# Substitutions in a minibinder against an HMA domain-containing protein

The target is an HMA domain-containing protein from Bacteroidota.

Target sequence: MLVLITVGSLVTRAQDFKTAQLQATGLTCAMCSNAINKALLELPYVESVKSEIRTSSFAIVFKSGQDVNIDGIRKAVEDAGFSVGSLKLTGRFNAVKLGDDAHVMIGKEAFHFLDVKNQVLEGEQTITVLDKGFITAKQFKKITNGHKMACVVSGKAASCCAGQGITAEARVYHVTI

Starting binder sequence: GFRSELKRIAERLYRKYLGLLPEELREDFRMYYEEQYPVFIDPDKYEDVEEARAIIEMFMRNFARMAEREARQ

Predicted structure:
Amino acid sequence: MLVLITVGSLVTRAQDFKTAQLQATGLTCAMCSNAINKALLELPYVESVKSEIRTSSFAIVFKSGQDVNIDGIRKAVEDAGFSVGSLKLTGRFNAVKLGDDAHVMIGKEAFHFLDVKNQVLEGEQTITVLDKGFITAKQFKKITNGHKMACVVSGKAASCCAGQGITAEARVYHVTI
Amino acid sequence: GFRSELKRIAERLYRKYLGLLPEELREDFRMYYEEQYPVFIDPDKYEDVEEARAIIEMFMRNFARMAEREARQ
Repeated sequence: MLVLITVGSLVTRAQDFKTAQLQATGLTCAMCSNAINKALLELPYVESVKSEIRTSSFAIVFKSGQDVNIDGIRKAVEDAGFSVGSLKLTGRFNAVKLGDDAHVMIGKEAFHFLDVKNQVLEGEQTITVLDKGFITAKQFKKITNGHKMACVVSGKAASCCAGQGITAEARVYHVTI
Repeated sequence: GFRSELKRIAERLYRKYLGLLPEELREDFRMYYEEQYPVFIDPDKYEDVEEARAIIEMFMRNFARMAEREARQ
């Protein structure tokens, strides 16, 4: 029953991400900010980037109707020589049901929501990426200490995820609200 | 302690990659290093010294590659 509801959402692409707020660590240099801005703009699903040098942050607008490759965002920043300090994604959700440790498909991507109460995500919502490389190593250690499932450590689906329509070894992003 | 070791690692890697860059890119690299210095020496970014060395070097190498690619125009 739950799987059928999830499949319906995938067909409609109802959870497309619209914007992101990325914070890189330790930036006050215009050249450094420009390097990250340029790298993000080269991503095929990015429409525009607005840099805020004082906060080391980047407001990203995604192209309408395109899948966002979340790891691609991190890789672009790292390939420019910098690190991600946080990544928040804002998108419209169509009745996405969440429970503790729920694995859900949002668009074409698998997500595992951590530390959330039972709720239904509807309308415009912002989520925070918790995977390695999107938060500090100290923060990631706290996440893996509090959540012992293999997928939390690896970022990939394990046998415990198979009942949610997620293929083995598929990328699973760990997020919170 | 660990912060002191991070400072030593960052300085050594900075000097290494500064020497590998074309002269016209050295000021850009110095500005990059100054901006990233608080990040490079933050103990909370790394599990241990070996991870820190690998990560700091990867970032400097990646910046150098990007800067050289931009200069080839």

Every structure here, and every verdict on whether a change strengthens, weakens or maintains binding, is computed rather than measured.

## Helices 2 and 3 and the loop between them

Problem: What happens when Phe59Ser and Phe63Ser are made together in helix 3 of the starting binder?

Solution: Predicted binding is reduced, and the starting design remains the running best. Neither it nor the mutant can be placed reliably on the target, so contacts cannot explain the result. Trading two aromatic rings for small hydroxyl side chains may remove useful nonpolar surface.

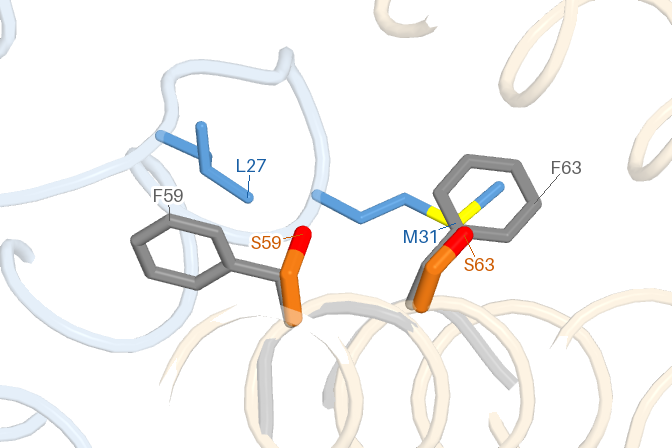
Phe59Ser and Phe63Ser near target Leu27 and Met31, with the old binder overlaid on the mutant, old side chains in gray, new ones in orange and target residues in blue. Each close-up shows one of several predicted models, with close polar atoms joined by dashes; a bond that most other predictions lack is treated as absent in the text.

Problem: How does Phe59Asn fare alone?

Solution: It reduces predicted binding and is set aside. A polar amide replaces the ring on helix 3, but with no trustworthy model of either complex, the cause is unclear.

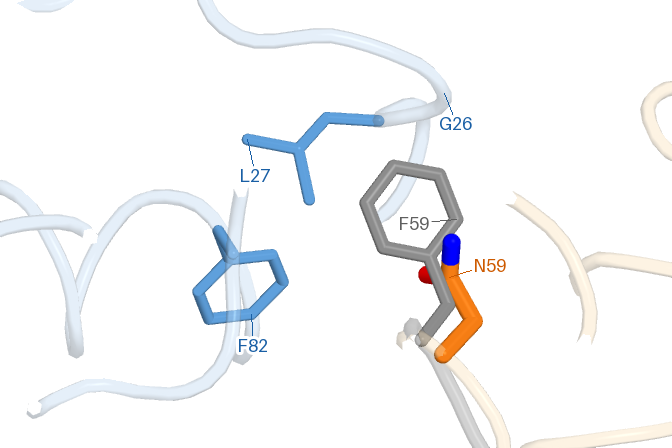
Phe59Asn, overlaid near target Gly26, Leu27 and Phe82.

Problem: What comes of combining Gln36Val and Val39Tyr in helix 2 with Asp44Gln in the following loop?

Solution: Predicted binding is reduced relative to the start. The mutant loses an amide, gains a bulky ring and gives up a negative charge. Its placement is uncertain, and the three effects cannot be separated.

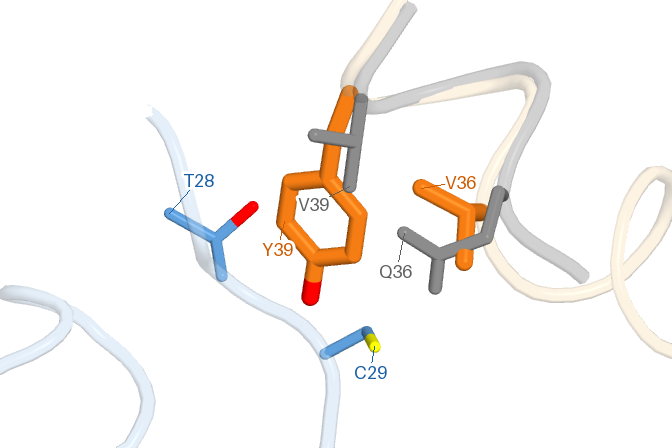
Gln36Val and Val39Tyr, overlaid near target Thr28 and Cys29.

Problem: What about Met31Tyr in the binder's helix 2, together with Tyr46Arg and Glu47Arg in the loop?

Solution: This combination also reduces predicted binding. The loop becomes considerably more positive, but there are no dependable contacts to show whether the charge or the new tyrosine matters.

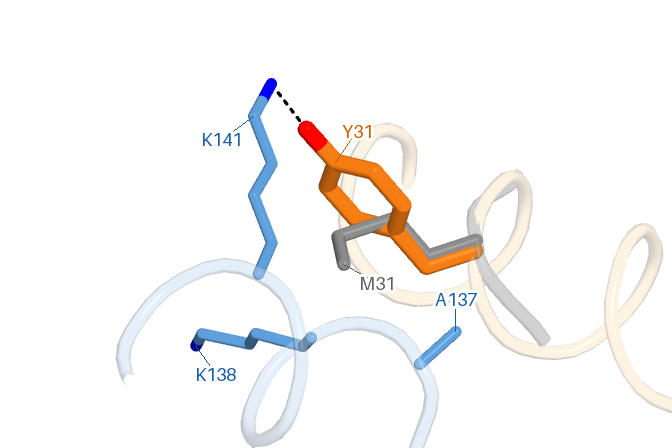
Binder Met31Tyr, overlaid near target Ala137, Lys138 and Lys141.

Problem: How does the binder respond to Gln36Phe in helix 2 and Tyr46Ala in the loop?

Solution: Its predicted binding is reduced, so neither is kept. One ring is added and another removed, and the binder still has no settled position on the target from which to infer a cause.

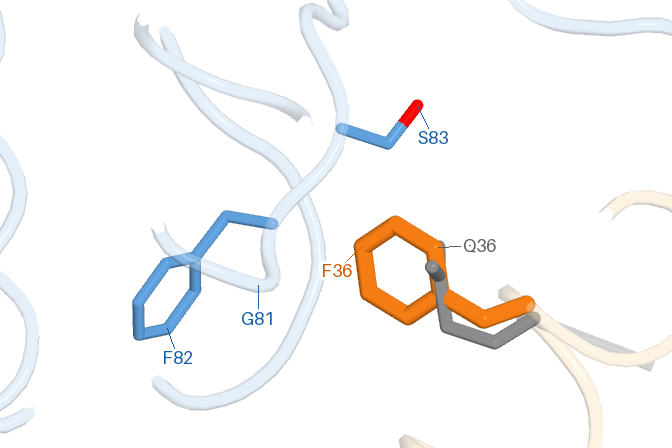
Gln36Phe, overlaid near target Gly81, Phe82 and Ser83.

Problem: What does Tyr32Ile do in helix 2?

Solution: Predicted binding is reduced. Isoleucine is hydrophobic but lacks tyrosine's flat ring and hydroxyl. Either feature could matter, though the modelled complexes are too uncertain to say.

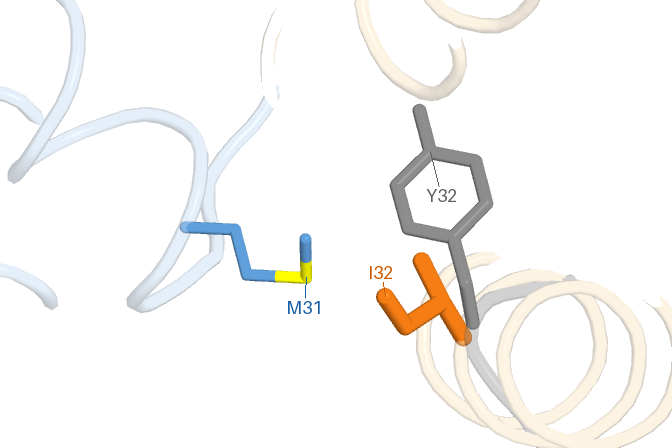
Tyr32Ile, overlaid near target Met31.

## The face of helix 3

Problem: What is the effect of Asn62Tyr, midway along helix 3?

Solution: The mutant has reduced predicted binding, leaving the start as the running best. A large ring may fit less well than the small amide, but no reliable contacts support that guess.

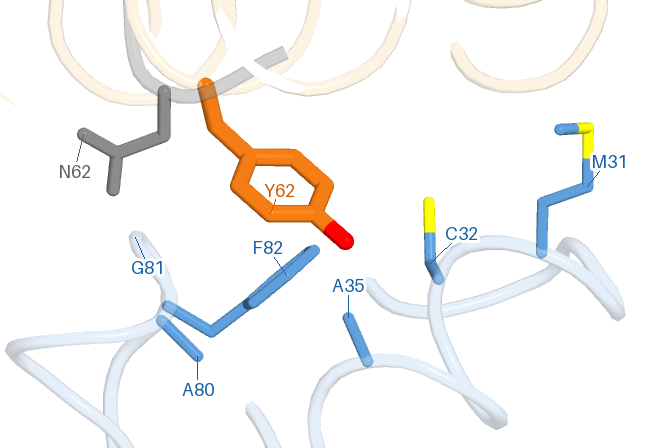
Asn62Tyr, overlaid near target Met31, Cys32, Ala35 and Phe82.

Problem: What about Met66Phe, one turn further along?

Solution: Predicted binding is greatly improved, and this mutant becomes the running best. With methionine the binder had no well-defined placement. Now it has one, with Phe66 resting against Met31, Asn34, Ala35 and Lys38 of a target helix. The rigid ring probably covers their nonpolar parts better than a flexible methionine can, anchoring the binder.

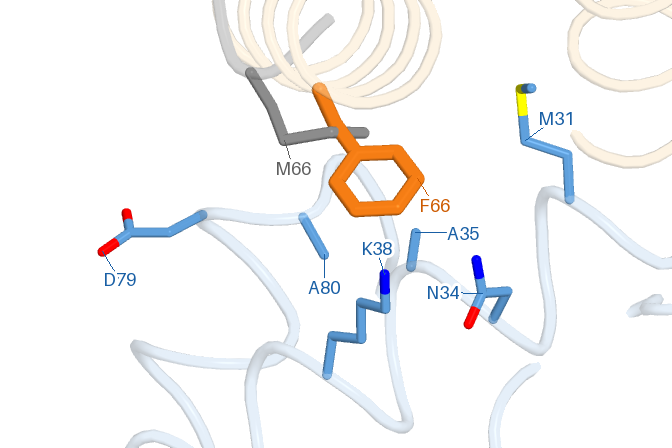
Met66Phe among target Met31, Asn34, Ala35 and Lys38.

Problem: With Phe66 in place, what follows from Phe59Asn and Glu70His, both in helix 3?

Solution: The pair improves predicted binding, and both are carried forward. Binder Phe59 lay against target Glu78, Gly81 and Phe82, whereas Asn59 keeps the Gly81 contact and hydrogen-bonds to target Ser83. Binder position 70 trades a salt bridge with target Lys38 for a hydrogen bond to target Glu42.

Elsewhere, binder Asp44 gains a backbone hydrogen bond and a salt bridge with target Lys138, and binder Lys45 meets target Thr25, while helix 2 loses some contacts with target Cys29 and Cys32. Phe59Asn alone reduced predicted binding in the starting design, so either its effect depends on context or His70 outweighs it.

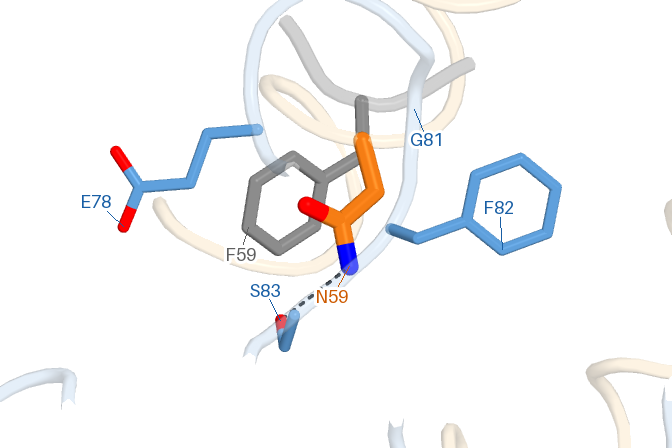
Phe59Asn beside target Glu78, Gly81, Phe82 and Ser83.

## The loop and its flanking helices

Problem: What happens with Lys45Gln in the loop and Asn62Asp in helix 3?

Solution: Predicted binding is sharply reduced, and the mutant loses its defined placement. In the running best, Lys45 touches target Thr25, while Asn62 lies against target Glu78 and Asp79 and hydrogen-bonds to the Glu78 backbone. Aspartate would put a negative charge beside two acids and remove a hydrogen-bond donor. That is a plausible cause, although Lys45Gln may contribute.

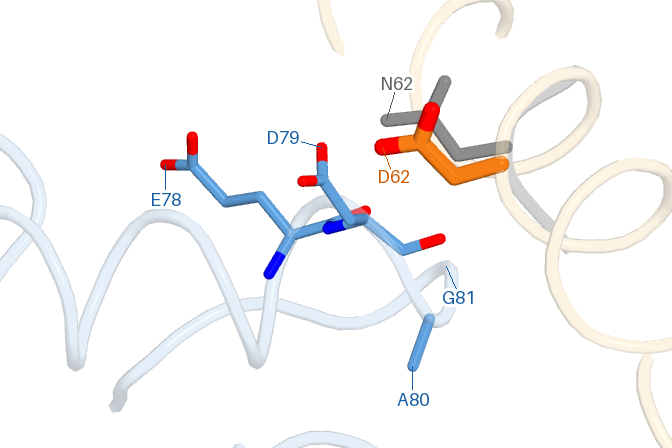
Asn62Asp, overlaid on the earlier complex near target Glu78, Asp79, Ala80 and Gly81.

Problem: How do Asp44Trp in the loop and Gln73Trp at the binder's C-terminus fare?

Solution: They greatly reduce predicted binding. Trp44 still touches target Lys138 but lacks the salt bridge and backbone hydrogen bond that Asp44 makes with it. Binder position 73 has no lasting target contact before or after. Loss of the aspartate is thus the likelier cause, though it is not tested alone.

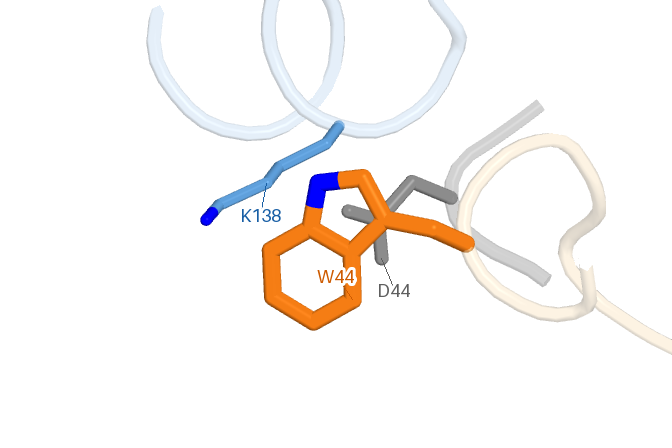
Asp44Trp beside target Lys138.

Problem: What results from pairing Gln36Phe in helix 2 with Asp44Phe in the loop?

Solution: Predicted binding is again much reduced, and the running best stands. Binder Gln36 lay against target Phe82 and binder Asp44 paired with target Lys138, but the mutant cannot be positioned with confidence. Phenylalanine cannot form that salt bridge, and a ring at position 36 may crowd the interface, so either substitution could be responsible.

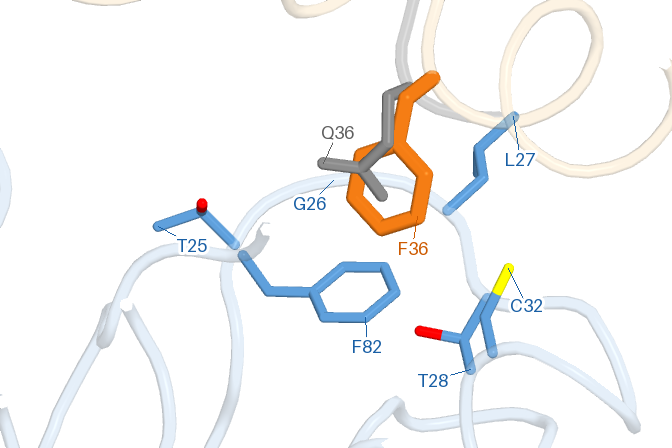
Gln36Phe near target Thr25, Leu27, Cys32 and Phe82.

## Position 35 and helix 3

Problem: What do Glu35Ser in helix 2 and Ala67Leu and His70Glu in helix 3 do together?

Solution: Predicted binding is improved, and all three enter the running best. Binder Glu35 lay against target Leu27 and Cys29. Ser35 keeps the Leu27 contact and adds hydrogen bonding to that residue's backbone, including from its own backbone, perhaps because a short side chain lets the chains approach. Binder Leu67 only grazes target Met31, where alanine made no steady contact. Glu70 gives up the histidine's bond to target Glu42 and restores the salt bridge with target Lys38.

In the binder's loop, Lys45 leaves target Thr25 to hydrogen-bond with target Ser83 and Ala137, and Glu47 gains a salt bridge with target Lys132. With so much shifting, no single substitution can take the credit.

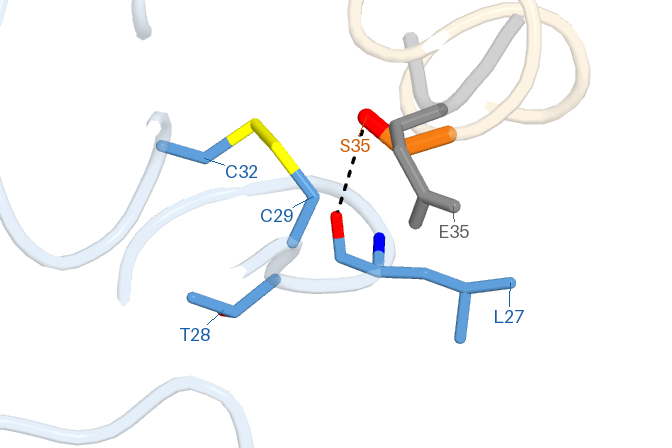
Glu35Ser beside target Leu27, Thr28, Cys29 and Cys32.

Problem: What is the effect of Ser35Thr in helix 2 with Met58Ala in helix 3?

Solution: Predicted binding is essentially unchanged, and neither is adopted. Thr35 still touches target Leu27 but lacks serine's hydrogen bonds, and Ala58 loses methionine's contact with target Glu78. These losses do not explain the even result, which suggests that those contacts are dispensable or somehow offset.

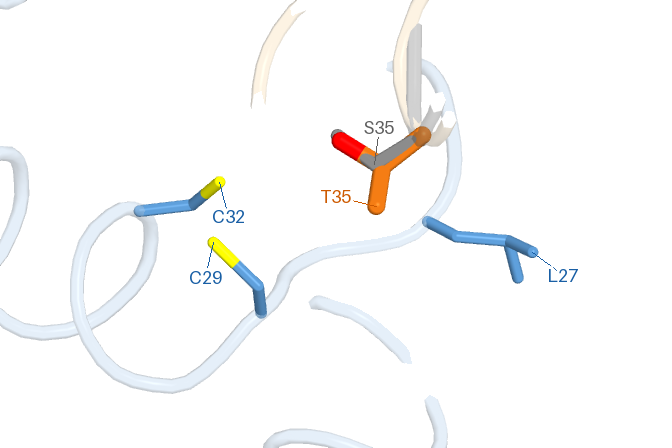
Ser35Thr beside target Leu27, Cys29 and Cys32.

Problem: How does Asn59Leu in helix 3 compare with the running best?

Solution: It leaves predicted binding about unchanged, so Asn59 stays. By this stage the asparagine rests on target Gly81 and Phe82 without its earlier bond to Ser83, and leucine touches the same residues, while binder Phe63 loses contact with target Ala35. The position seems to accept either a polar or a nonpolar side chain of this size.

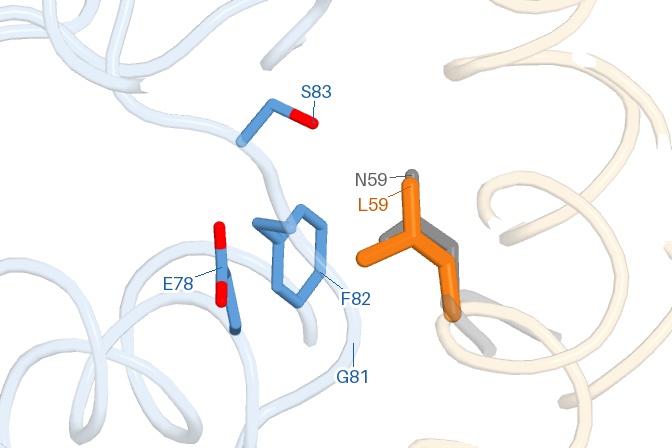
Asn59Leu beside target Glu78, Gly81, Phe82 and Ser83.

## The assembled interface

The best design overall differs from the start by Glu35Ser, Phe59Asn, Met66Phe and Ala67Leu. Its predicted binding is greatly improved, and its interface is modelled with confidence.

Final binder sequence: GFRSELKRIAERLYRKYLGLLPEELREDFRMYYESQYPVFIDPDKYEDVEEARAIIEMNMRNFARFLEREARQ

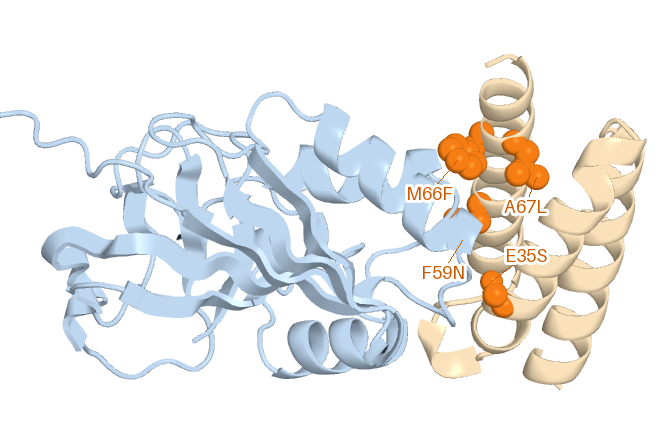
The whole final complex, with the target in pale blue, the binder in pale orange and side chains that differ from the start as orange spheres.

Above all, the predictions favor phenylalanine at binder position 66, the only substitution to improve predicted binding alone. Together with binder Phe63 it covers target Met31 and Ala35, while binder Tyr32 lies against target Cys32 and Phe82.

Around these rings, they favor polar residues matched to the target: a neutral amide at binder position 62 beside target Glu78 and Asp79, and acids facing its lysines. Binder Asp44 pairs with target Lys138, Glu47 and Glu51 with target Lys132, and Glu70 with target Lys38. There is latitude at binder position 35, where serine or threonine serves, and at 59, where asparagine or leucine does.

The predictions argue against isoleucine at 32 and tyrosine at 62, each tried only in the starting design. On the evidence of combined substitutions, they also disfavor aromatic residues at 44, hydrophobic replacements for Gln36, an acid at 62, and serines at both 59 and 63.